# Side-chain changes in a nanobody modelled against a DUF1476 protein

The target is a DUF1476 domain-containing protein from Caulobacteraceae.

Target sequence: MSTFDDRERGFERKFALDQEQEFTASVRRNRALGQWAAGLMGLQGGHVDEYAQAVVKSDFELPGDEDVLRKVFEDLKGSGVTITEGEVRMKMAELLAQAREGVRKGD

Starting nanobody (VHH), numbered sequentially along the chain: EVQLVESGGGLVQPGRSLTLSCAASGFPFDDYIMGWYRQAPGKQRELVAAILIKKPYYADSVKGRFTISRDNAKNSIYLQMNSLRPEDTALYYCAALDILSLRYDYWGQGTQVTVSS

Computed backbone of the complex, before any changes:
């Protein structure tokens, strides 16, 4: 194999995540999202952990991220936090990128 | 003390079925994502299936053939493996991922599945 071909494959592996890593990154993103939202709602101590767990669990109900987005947005709105659905979606994307990087470094 | 004990492995012919079981004890089972992993000789370990509540996750290679289930009353998970293929041959592990720490805190010793003529 050529050195360019080997380097390109190595680069792709460095930035690409396998299915286990994507699964792990998704769980990490949801915990971080729950912690972030709990902070906005003024939850403290064990209530932060309880809320973060609830956010992680919501992703195991239906396909995709819509259950998580709906839960967090509705909870924030119900708590009196001024935020749009779009802002929550943007935070989810930011946290997923951070989680993916964290998982990649564990390789 | 925490234990994850896999069972149900064996030697089977292609196209046959097996059911794996994993009995867990010593930790708050309901708060863990439970998963089945497998590792063939010379290969990296891969996630096969995972479950926390109702929606399971499956690797693409087993989707439609394998079914994971969970029984919180028995602190157990199961993997129904149908239409087995030679490439499913591996040591199958049960693992527990803590949703607070996000670490795989516990691993079983594994049960061997061999699919061969």
């Amino acid at each position: 194999m050529s050195t360019f071909d080997d380097r390109e494959r190595g680069f792709e592996r460095k930035f690409a995540l396998d299915q286990e890593q994507e699964f792990t990154a998704s769980v990490r993103r949801n915990r971080a999202l729950g912690q972030w939202a709990a902070g906005l709602m003024g939850l403290q101590g064990g209530h932060v952990d309880e809320y973060a767990q609830a956010v992680v669990k919501s992703d195991f109900e239906l396909p995709g991220d819509e259950d998580v987005l709906r839960k967090v947005f509705e909870d924030l709105k119900g708590s009196g936090v001024t935020i749009t659905e779009g802002e929550v979606r943007m935070k989810m994307a930011e946290l997923l990128a951070q989680a993916r990087e964290g998982v990649r470094k564990g390789d | 003390e925490v234990q994850l004990v896999e069972s149900g492995g064996g030697l089977v012919q292609p196209g046959r079925s097996l059911t794996l079981s994993c009995a867990a004890s010593g930790f708050p089972f309901d708060d863990y994502i439970m998963g089945w992993y497998r590792q063939a000789p010379g290969k990296q370990r891969e996630l096969v299936a995972a479950i926390l509540i109702k929606k399971p996750y499956y690797a693409d290679s087993v989707k439609g053939r394998f079914t994971i289930s969970r029984d919180n009353a028995k602190n157990s998970i199961y993997l129904q493996m149908n239409s087995l293929r030679p490439e499913d041959t591996a040591l199958y592990y049960c693992a527990a991922l803590d949703i607070l720490s996000l670490r795989y805190d516990y691993w079983g010793q594994g049960t061997q599945v061999t699919v061969s003529s």

All structures and effects on binding described here come from computation rather than experiment.

## The CDR2 loop and the base of CDR3

The first variant carries I53M in CDR2, where the binder's isoleucine lies against target K57. Predicted binding after I53M is about the same, so the starting design remains the reference, the best design so far and the basis for the next variant. The methionine rests on target F60 instead of K57, which suggests an even trade of packing partners.

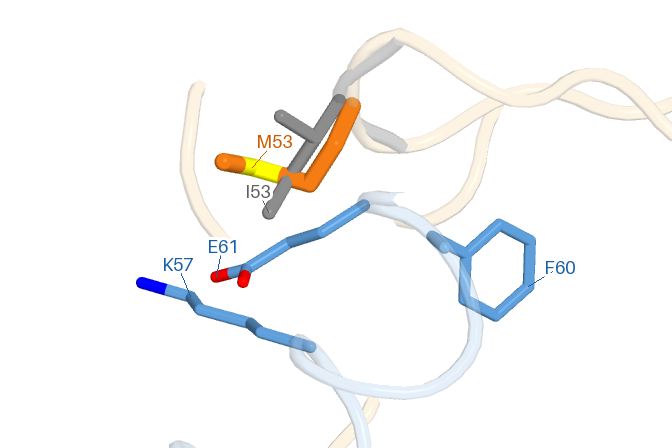
I53M near target K57, F60 and E61, with the old side chain in gray, the new one in orange and target residues in blue. The close-ups each come from a single predicted structure, whose polar contacts are dashed; the description keeps to bonds found in a majority of the models.

L97M alters a CDR3 leucine that only grazes target F23. With L97M in place, predicted binding rises, and this variant becomes the reference. M97 makes similarly light contact, now with target T24, while binder S101 gains a backbone hydrogen bond to target R31. The benefit may come from how the loop settles more than from the methionine's own contact.

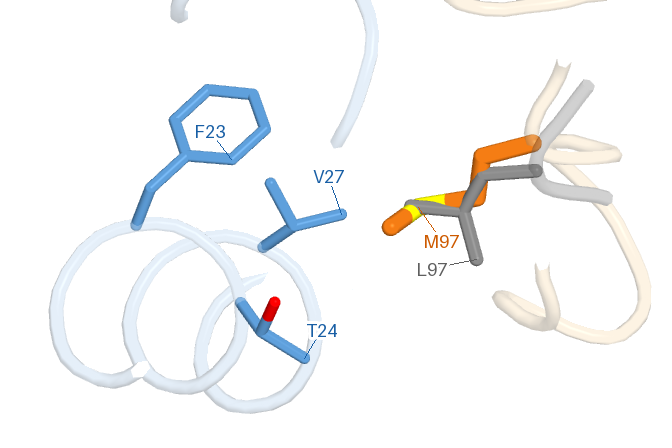
L97M beside target F23, T24 and V27.

## Around target F23, V27 and F60

L52F+K54V+L102D spans two loops. In CDR2, L52 packs against target K57 and F60, and K54 shares a main-chain hydrogen bond with F60. In CDR3, L102 covers target V27, R28 and R31. The computed affinity of this variant trails that of the reference by a wide margin. F52 and V54 preserve the old contacts, while D102 forms salt bridges with both arginines but leaves V27. The lost hydrophobic contact is a plausible cause, although the three changes cannot be separated here.

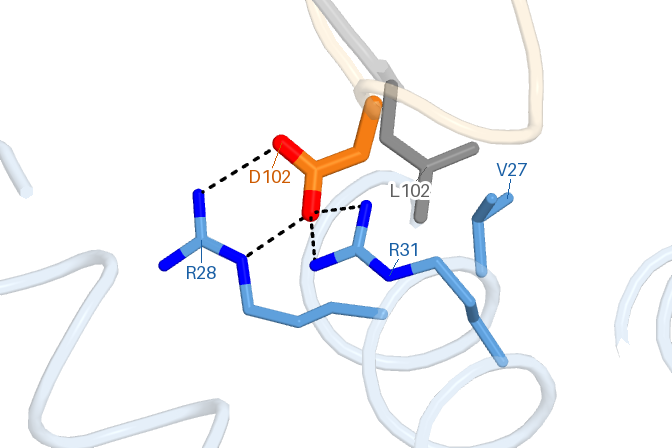
L102D with target V27, R28 and R31.

I33Y replaces a CDR1 isoleucine nestled among target F23, V27 and F60. The predicted effect is that binding gets weaker. The tyrosine keeps F23 and V27 but exchanges F60 for target V56. Binder L52 likewise moves from F60 to V56, I53 leaves target E61, and K54 loses its main-chain bond to F60. The larger ring appears to displace CDR2, at a cost that a salt bridge gained between binder D31 and target K57 does not repay.

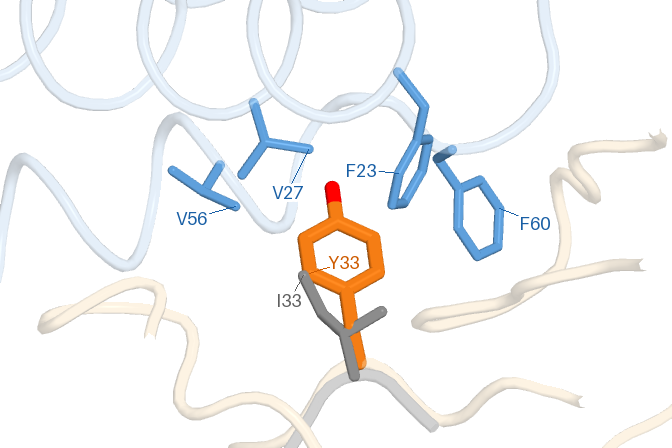
I33Y among target F23, V27, V56 and F60.

P56A removes a CDR2 proline that has no persistent contact with the target. Predicted affinity worsens. The alanine makes no stable contact either, but neighboring K55 loses its main-chain bond to target F60 and its packing against target P63. The salt bridge from binder R45 to target E20 also disappears, while one forms from binder D31 to target K57. Proline restricts the backbone, so it probably helps hold CDR2 in a shape that fits the target.

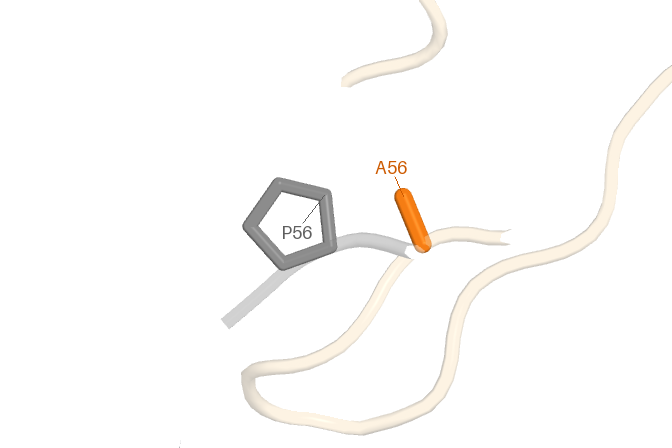
P56A, with no target residue near enough to be drawn.

K55P+I99W+Y104K again changes both loops. Binder K55 forms a salt bridge with target D59, bonds to the F60 backbone and lies along F60, L62 and P63. In CDR3, I99 meets target Q53 and K57, and Y104 brushes target E20, F23 and T24. The set is predicted to underperform the reference severely. The binder cannot be placed on the target with confidence, so no new contacts can be described. Proline lacks a backbone NH and tryptophan adds bulk, but no single change can be blamed.

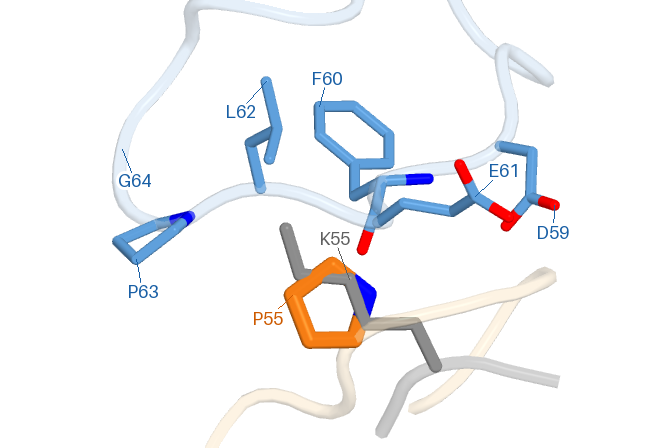
K55P alongside target residues D59 to G64.

Y57D replaces a CDR2 tyrosine that hydrogen-bonds to the backbone of target Q19 and leans on target F23. Modelled binding after Y57D is weaker. The aspartate still touches F23, but the bond to Q19 is gone. It is probably too short to serve both partners, and a carboxylate is a poor substitute for a ring against phenylalanine.

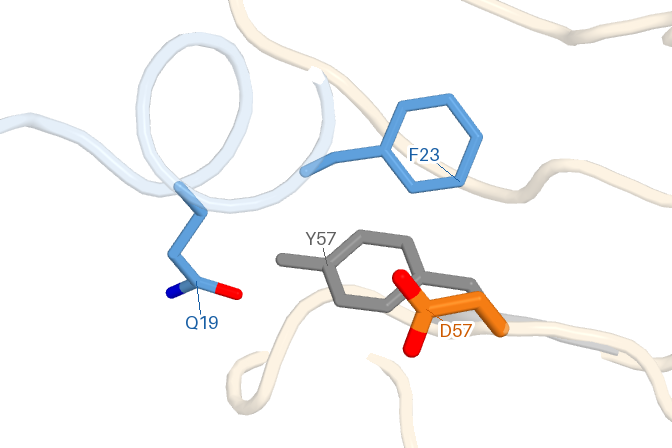
Y57D next to target Q19 and F23.

## CDR3 and the helix bearing target R28 and R31

L102I rearranges the branching of the binder side chain that covers target V27, R28 and R31. With L102I in place, computed binding rises, and the change joins L97M in the reference. Isoleucine touches the same residues, so the contacts alone do not explain the gain. Branching closer to the backbone may fit the helix surface better or steady the loop.

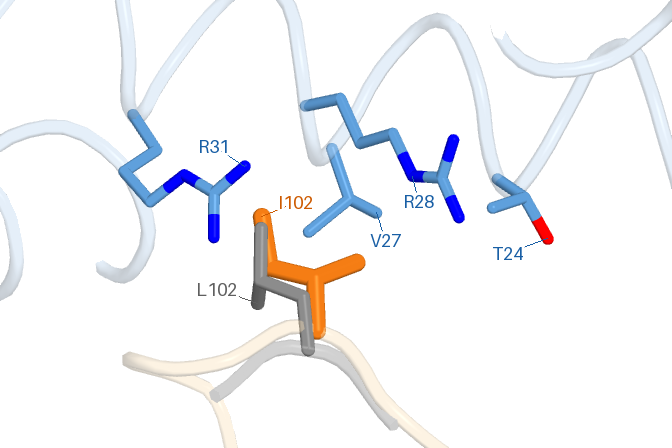
L102I against target T24, V27, R28 and R31.

I102E puts a negative charge at the same site, where the isoleucine contacts target V27 and both arginines. The predicted affinity conferred by I102E falls far short of the reference. Glutamate forms salt bridges with R28 and R31, and binder D31 gains one with target K57. However, the V27 contact is lost, as is the backbone bond from binder S101 to R31. Charge pairing apparently cannot replace nonpolar packing here, in agreement with the earlier variant containing D102.

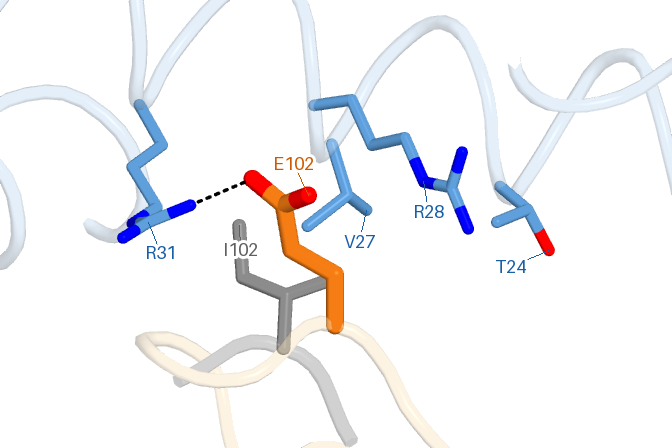
I102E against target T24, V27, R28 and R31.

S101D places an acid one position earlier, where the binder's serine bonds through its backbone to target R31. The expected effect is that binding gets neither appreciably stronger nor weaker, and the reference keeps serine. D101 retains the bond, and binder I102 adds a backbone hydrogen bond to target R28. Position 101 probably tolerates the change because it engages the target through its main chain.

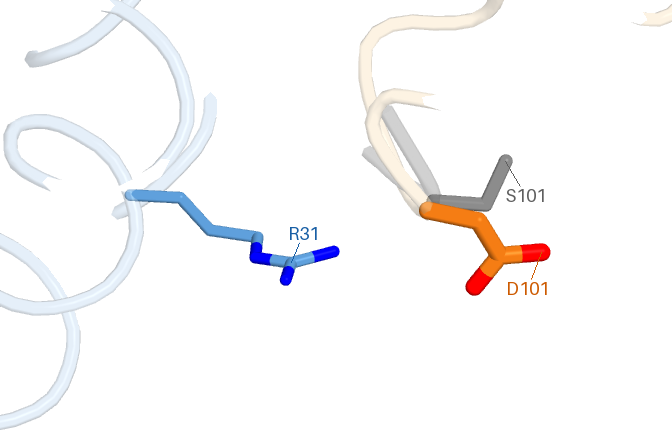
S101D beside target R31.

L100S shortens a CDR3 leucine that rests on target D49 and makes a backbone hydrogen bond to target R31. Predicted affinity improves, and L100S is carried into the reference. Serine keeps the backbone bond, gives up D49 and hydrogen-bonds to target Q53. A polar side chain seems better suited than leucine to this polar patch.

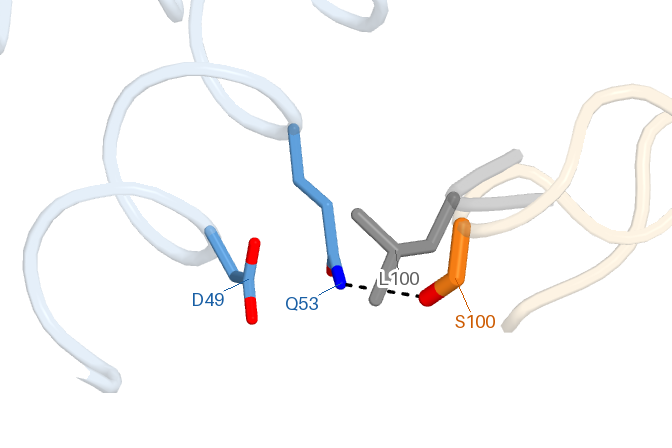
L100S near target D49 and Q53.

I102Q introduces a neutral amide where the binder's isoleucine covers target V27, R28 and R31 and bonds through its backbone to R28. In the model, this variant greatly underperforms the reference. Glutamine preserves the arginine contacts but loses V27, and binder Y57 loses a hydrogen bond to target Q19. Because an uncharged residue also fares poorly, the shared weakness of D, E and Q at position 102 is more likely the missing V27 contact than negative charge.

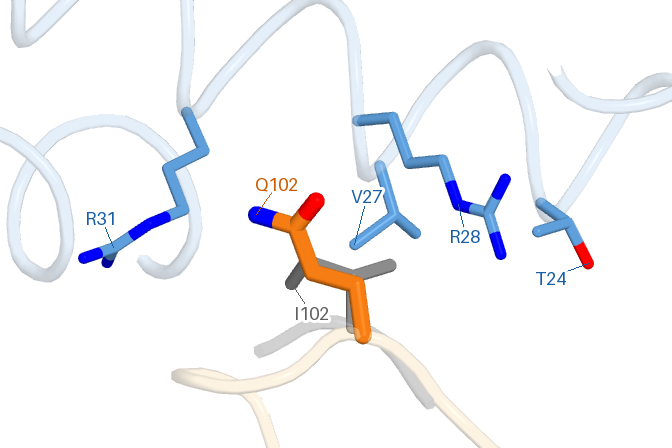
I102Q against target T24, V27, R28 and R31.

## CDR3 and CDR2 across the binding face

Y104S removes a CDR3 ring that lightly touches target E20, F23 and T24. Binding after Y104S is predicted to be weaker. Serine has no lasting contact with the target, and binder I53 loses its packing against target F60. Even a glancing aromatic contact may help set the angle at which the binder sits.

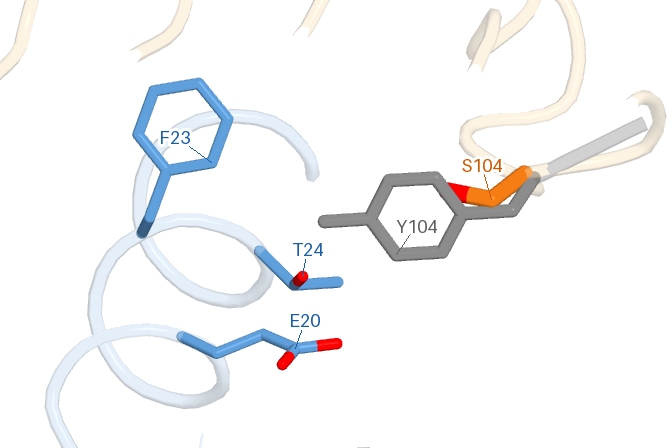
Y104S near target E20, F23 and T24.

I53W enlarges a CDR2 residue that, in the current reference, touches target K57, F60 and E61. With I53W in place, modelled binding falls sharply. Tryptophan retains only E61. Since the flexible methionine is tolerated at this position, the rigid indole is probably too bulky to settle against K57 and F60.

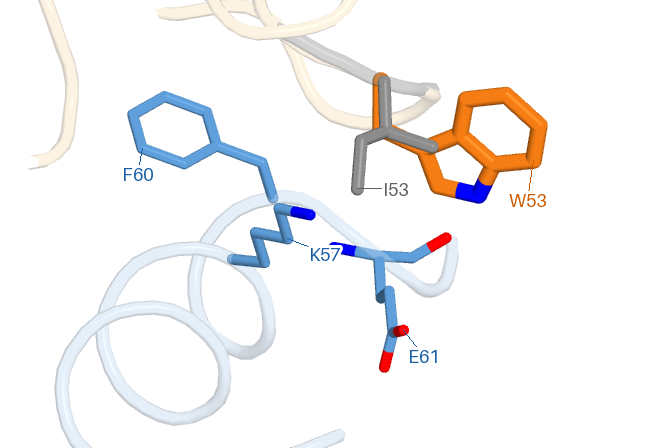
I53W beside target K57, F60 and E61.

I53L+S100R+I102V revisits three binder positions. I53 meets target K57, F60 and E61, S100 hydrogen-bonds to target Q53 and R31, and I102 covers target V27, R28 and R31. The computed affinity of the combination exceeds that of the reference, and all three changes are carried forward. L53 and V102 reproduce the previous contacts, while R100 keeps the backbone bond to R31 and packs against Q53 instead of hydrogen-bonding to it. Subtle gains in fit may be responsible, but none of the changes can be credited individually.

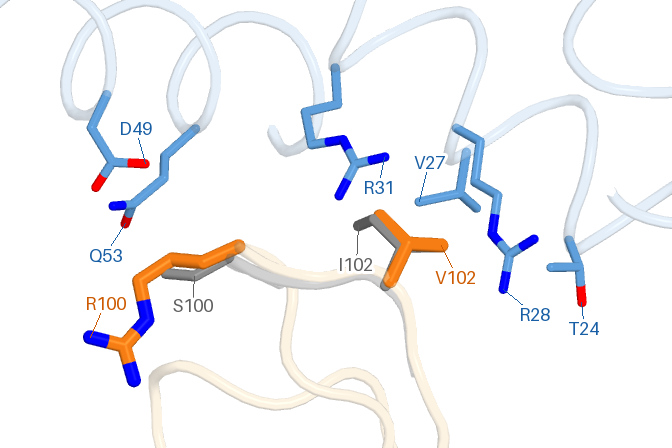
I102V and S100R with target T24, V27, R28, R31, D49 and Q53.

L53I+M97L+V102L restores three starting residues. Binder L53 lies against target K57, F60 and E61, M97 skims target T24, and V102 covers target V27, R28 and R31, with a backbone bond to R28. The predicted effect is weaker binding. I53 keeps the same partners, L97 grazes target F23 instead of T24, and L102 keeps its packing but lacks the backbone bond. The result agrees with the earlier single changes that favor replacing leucine at 97 and 102, though it isolates neither position.

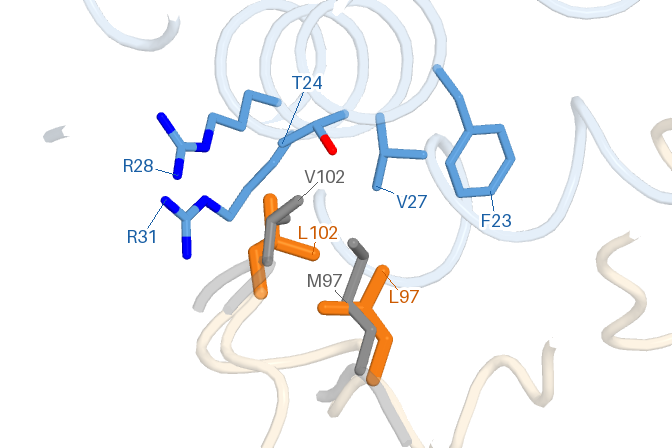
V102L and M97L with target F23, T24, V27, R28 and R31.

## Target F60 and the adjoining loop

I33V+L52D+K55F alters binder residues that all touch target F60. I33 also meets target F23 and V27, L52 meets target K57, and K55 lies along target L62 and P63 while bonding to the F60 backbone. Predicted affinity worsens greatly. The model yields no reliable arrangement of the complex, so contacts cannot explain the loss. Placing aspartate against a hydrophobic surface is one possible cause, but the other changes may contribute.

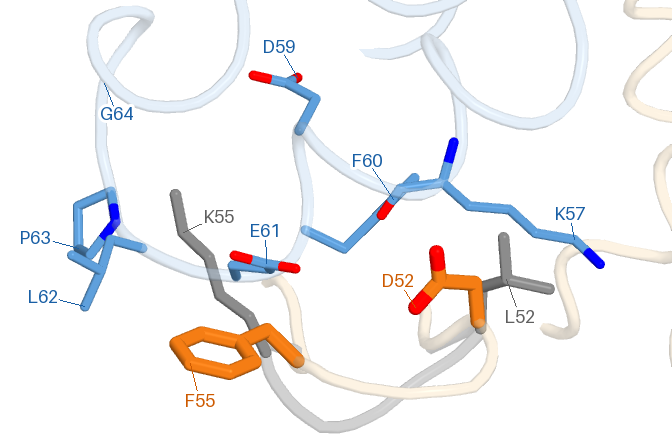
K55F and L52D with target K57 and residues D59 to G64.

K55Y changes only the CDR2 lysine, which packs against target F60, L62 and P63 and shares a main-chain bond with F60. In predicted binding this variant roughly matches the reference, which keeps lysine. Tyrosine reproduces both the packing and the bond. The position therefore seems to depend on its backbone and on a side chain long enough to lie along the target loop, with no need for a positive charge.

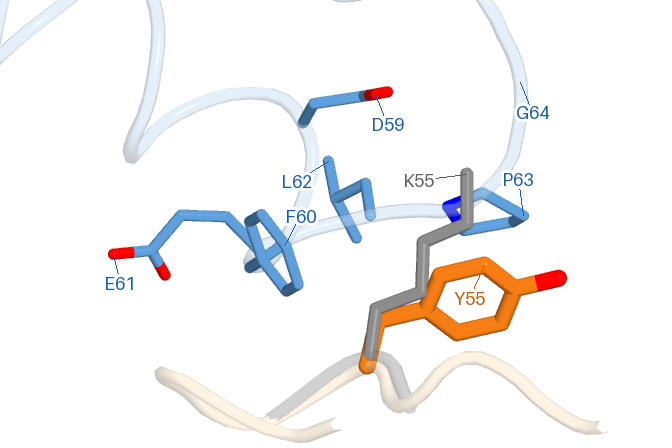
K55Y alongside target residues D59 to G64.

## The interface as a whole

The best design overall is the starting nanobody with I53L+L97M+L100R+L102V. It is predicted to bind far more strongly than the start, and its interface is modelled with confidence.

Final sequence: EVQLVESGGGLVQPGRSLTLSCAASGFPFDDYIMGWYRQAPGKQRELVAAILLKKPYYADSVKGRFTISRDNAKNSIYLQMNSLRPEDTALYYCAAMDIRSVRYDYWGQGTQVTVSS

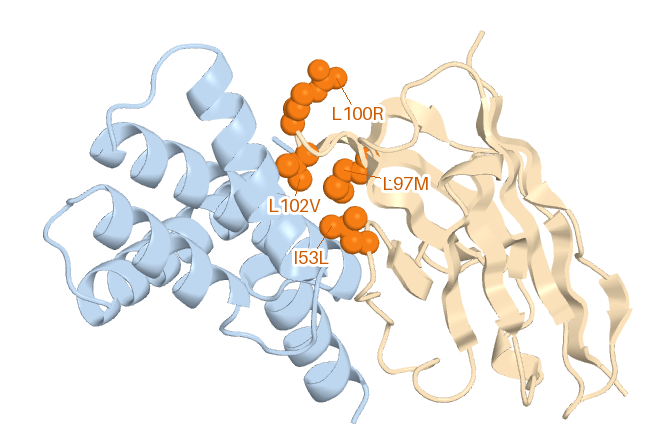
The whole final complex, with the target in pale blue, the binder in pale orange and side chains that differ from the start as orange spheres.

The predictions favor a binder that covers target F23, V27 and F60 with moderately sized hydrophobic side chains. The clearest preference is at binder position 102, where isoleucine improves on leucine and valine serves in the best combination. Acids and amides are best avoided there, despite the neighboring target arginines. Isoleucine is preferred to tyrosine at 33, and position 53 accepts leucine, isoleucine or methionine but disfavors tryptophan. L52 and I99 supply further aliphatic packing, although neither is varied alone.

Around this core, the models favor preserving the main-chain hydrogen bonds from binder 54 and 55 to target F60, and from binder 100 to 102 to target R31 and R28. Some of these positions allow a choice of side chain: lysine or tyrosine at 55, serine or aspartate at 101, and a polar residue at 100, either serine or, in combination, arginine. Binder framework residues Y37, R45, L47 and D60, together with A50 in CDR2, meet the patch formed by target Q19, E20 and F23, and their alternatives are untested.

The predictions also favor keeping binder Y57 against target Q19 and F23, and retaining P56, M97 and Y104, which matter despite little or no direct contact. Above all, they argue against giving up packing on target V27 or F60 in exchange for a salt bridge or a larger ring.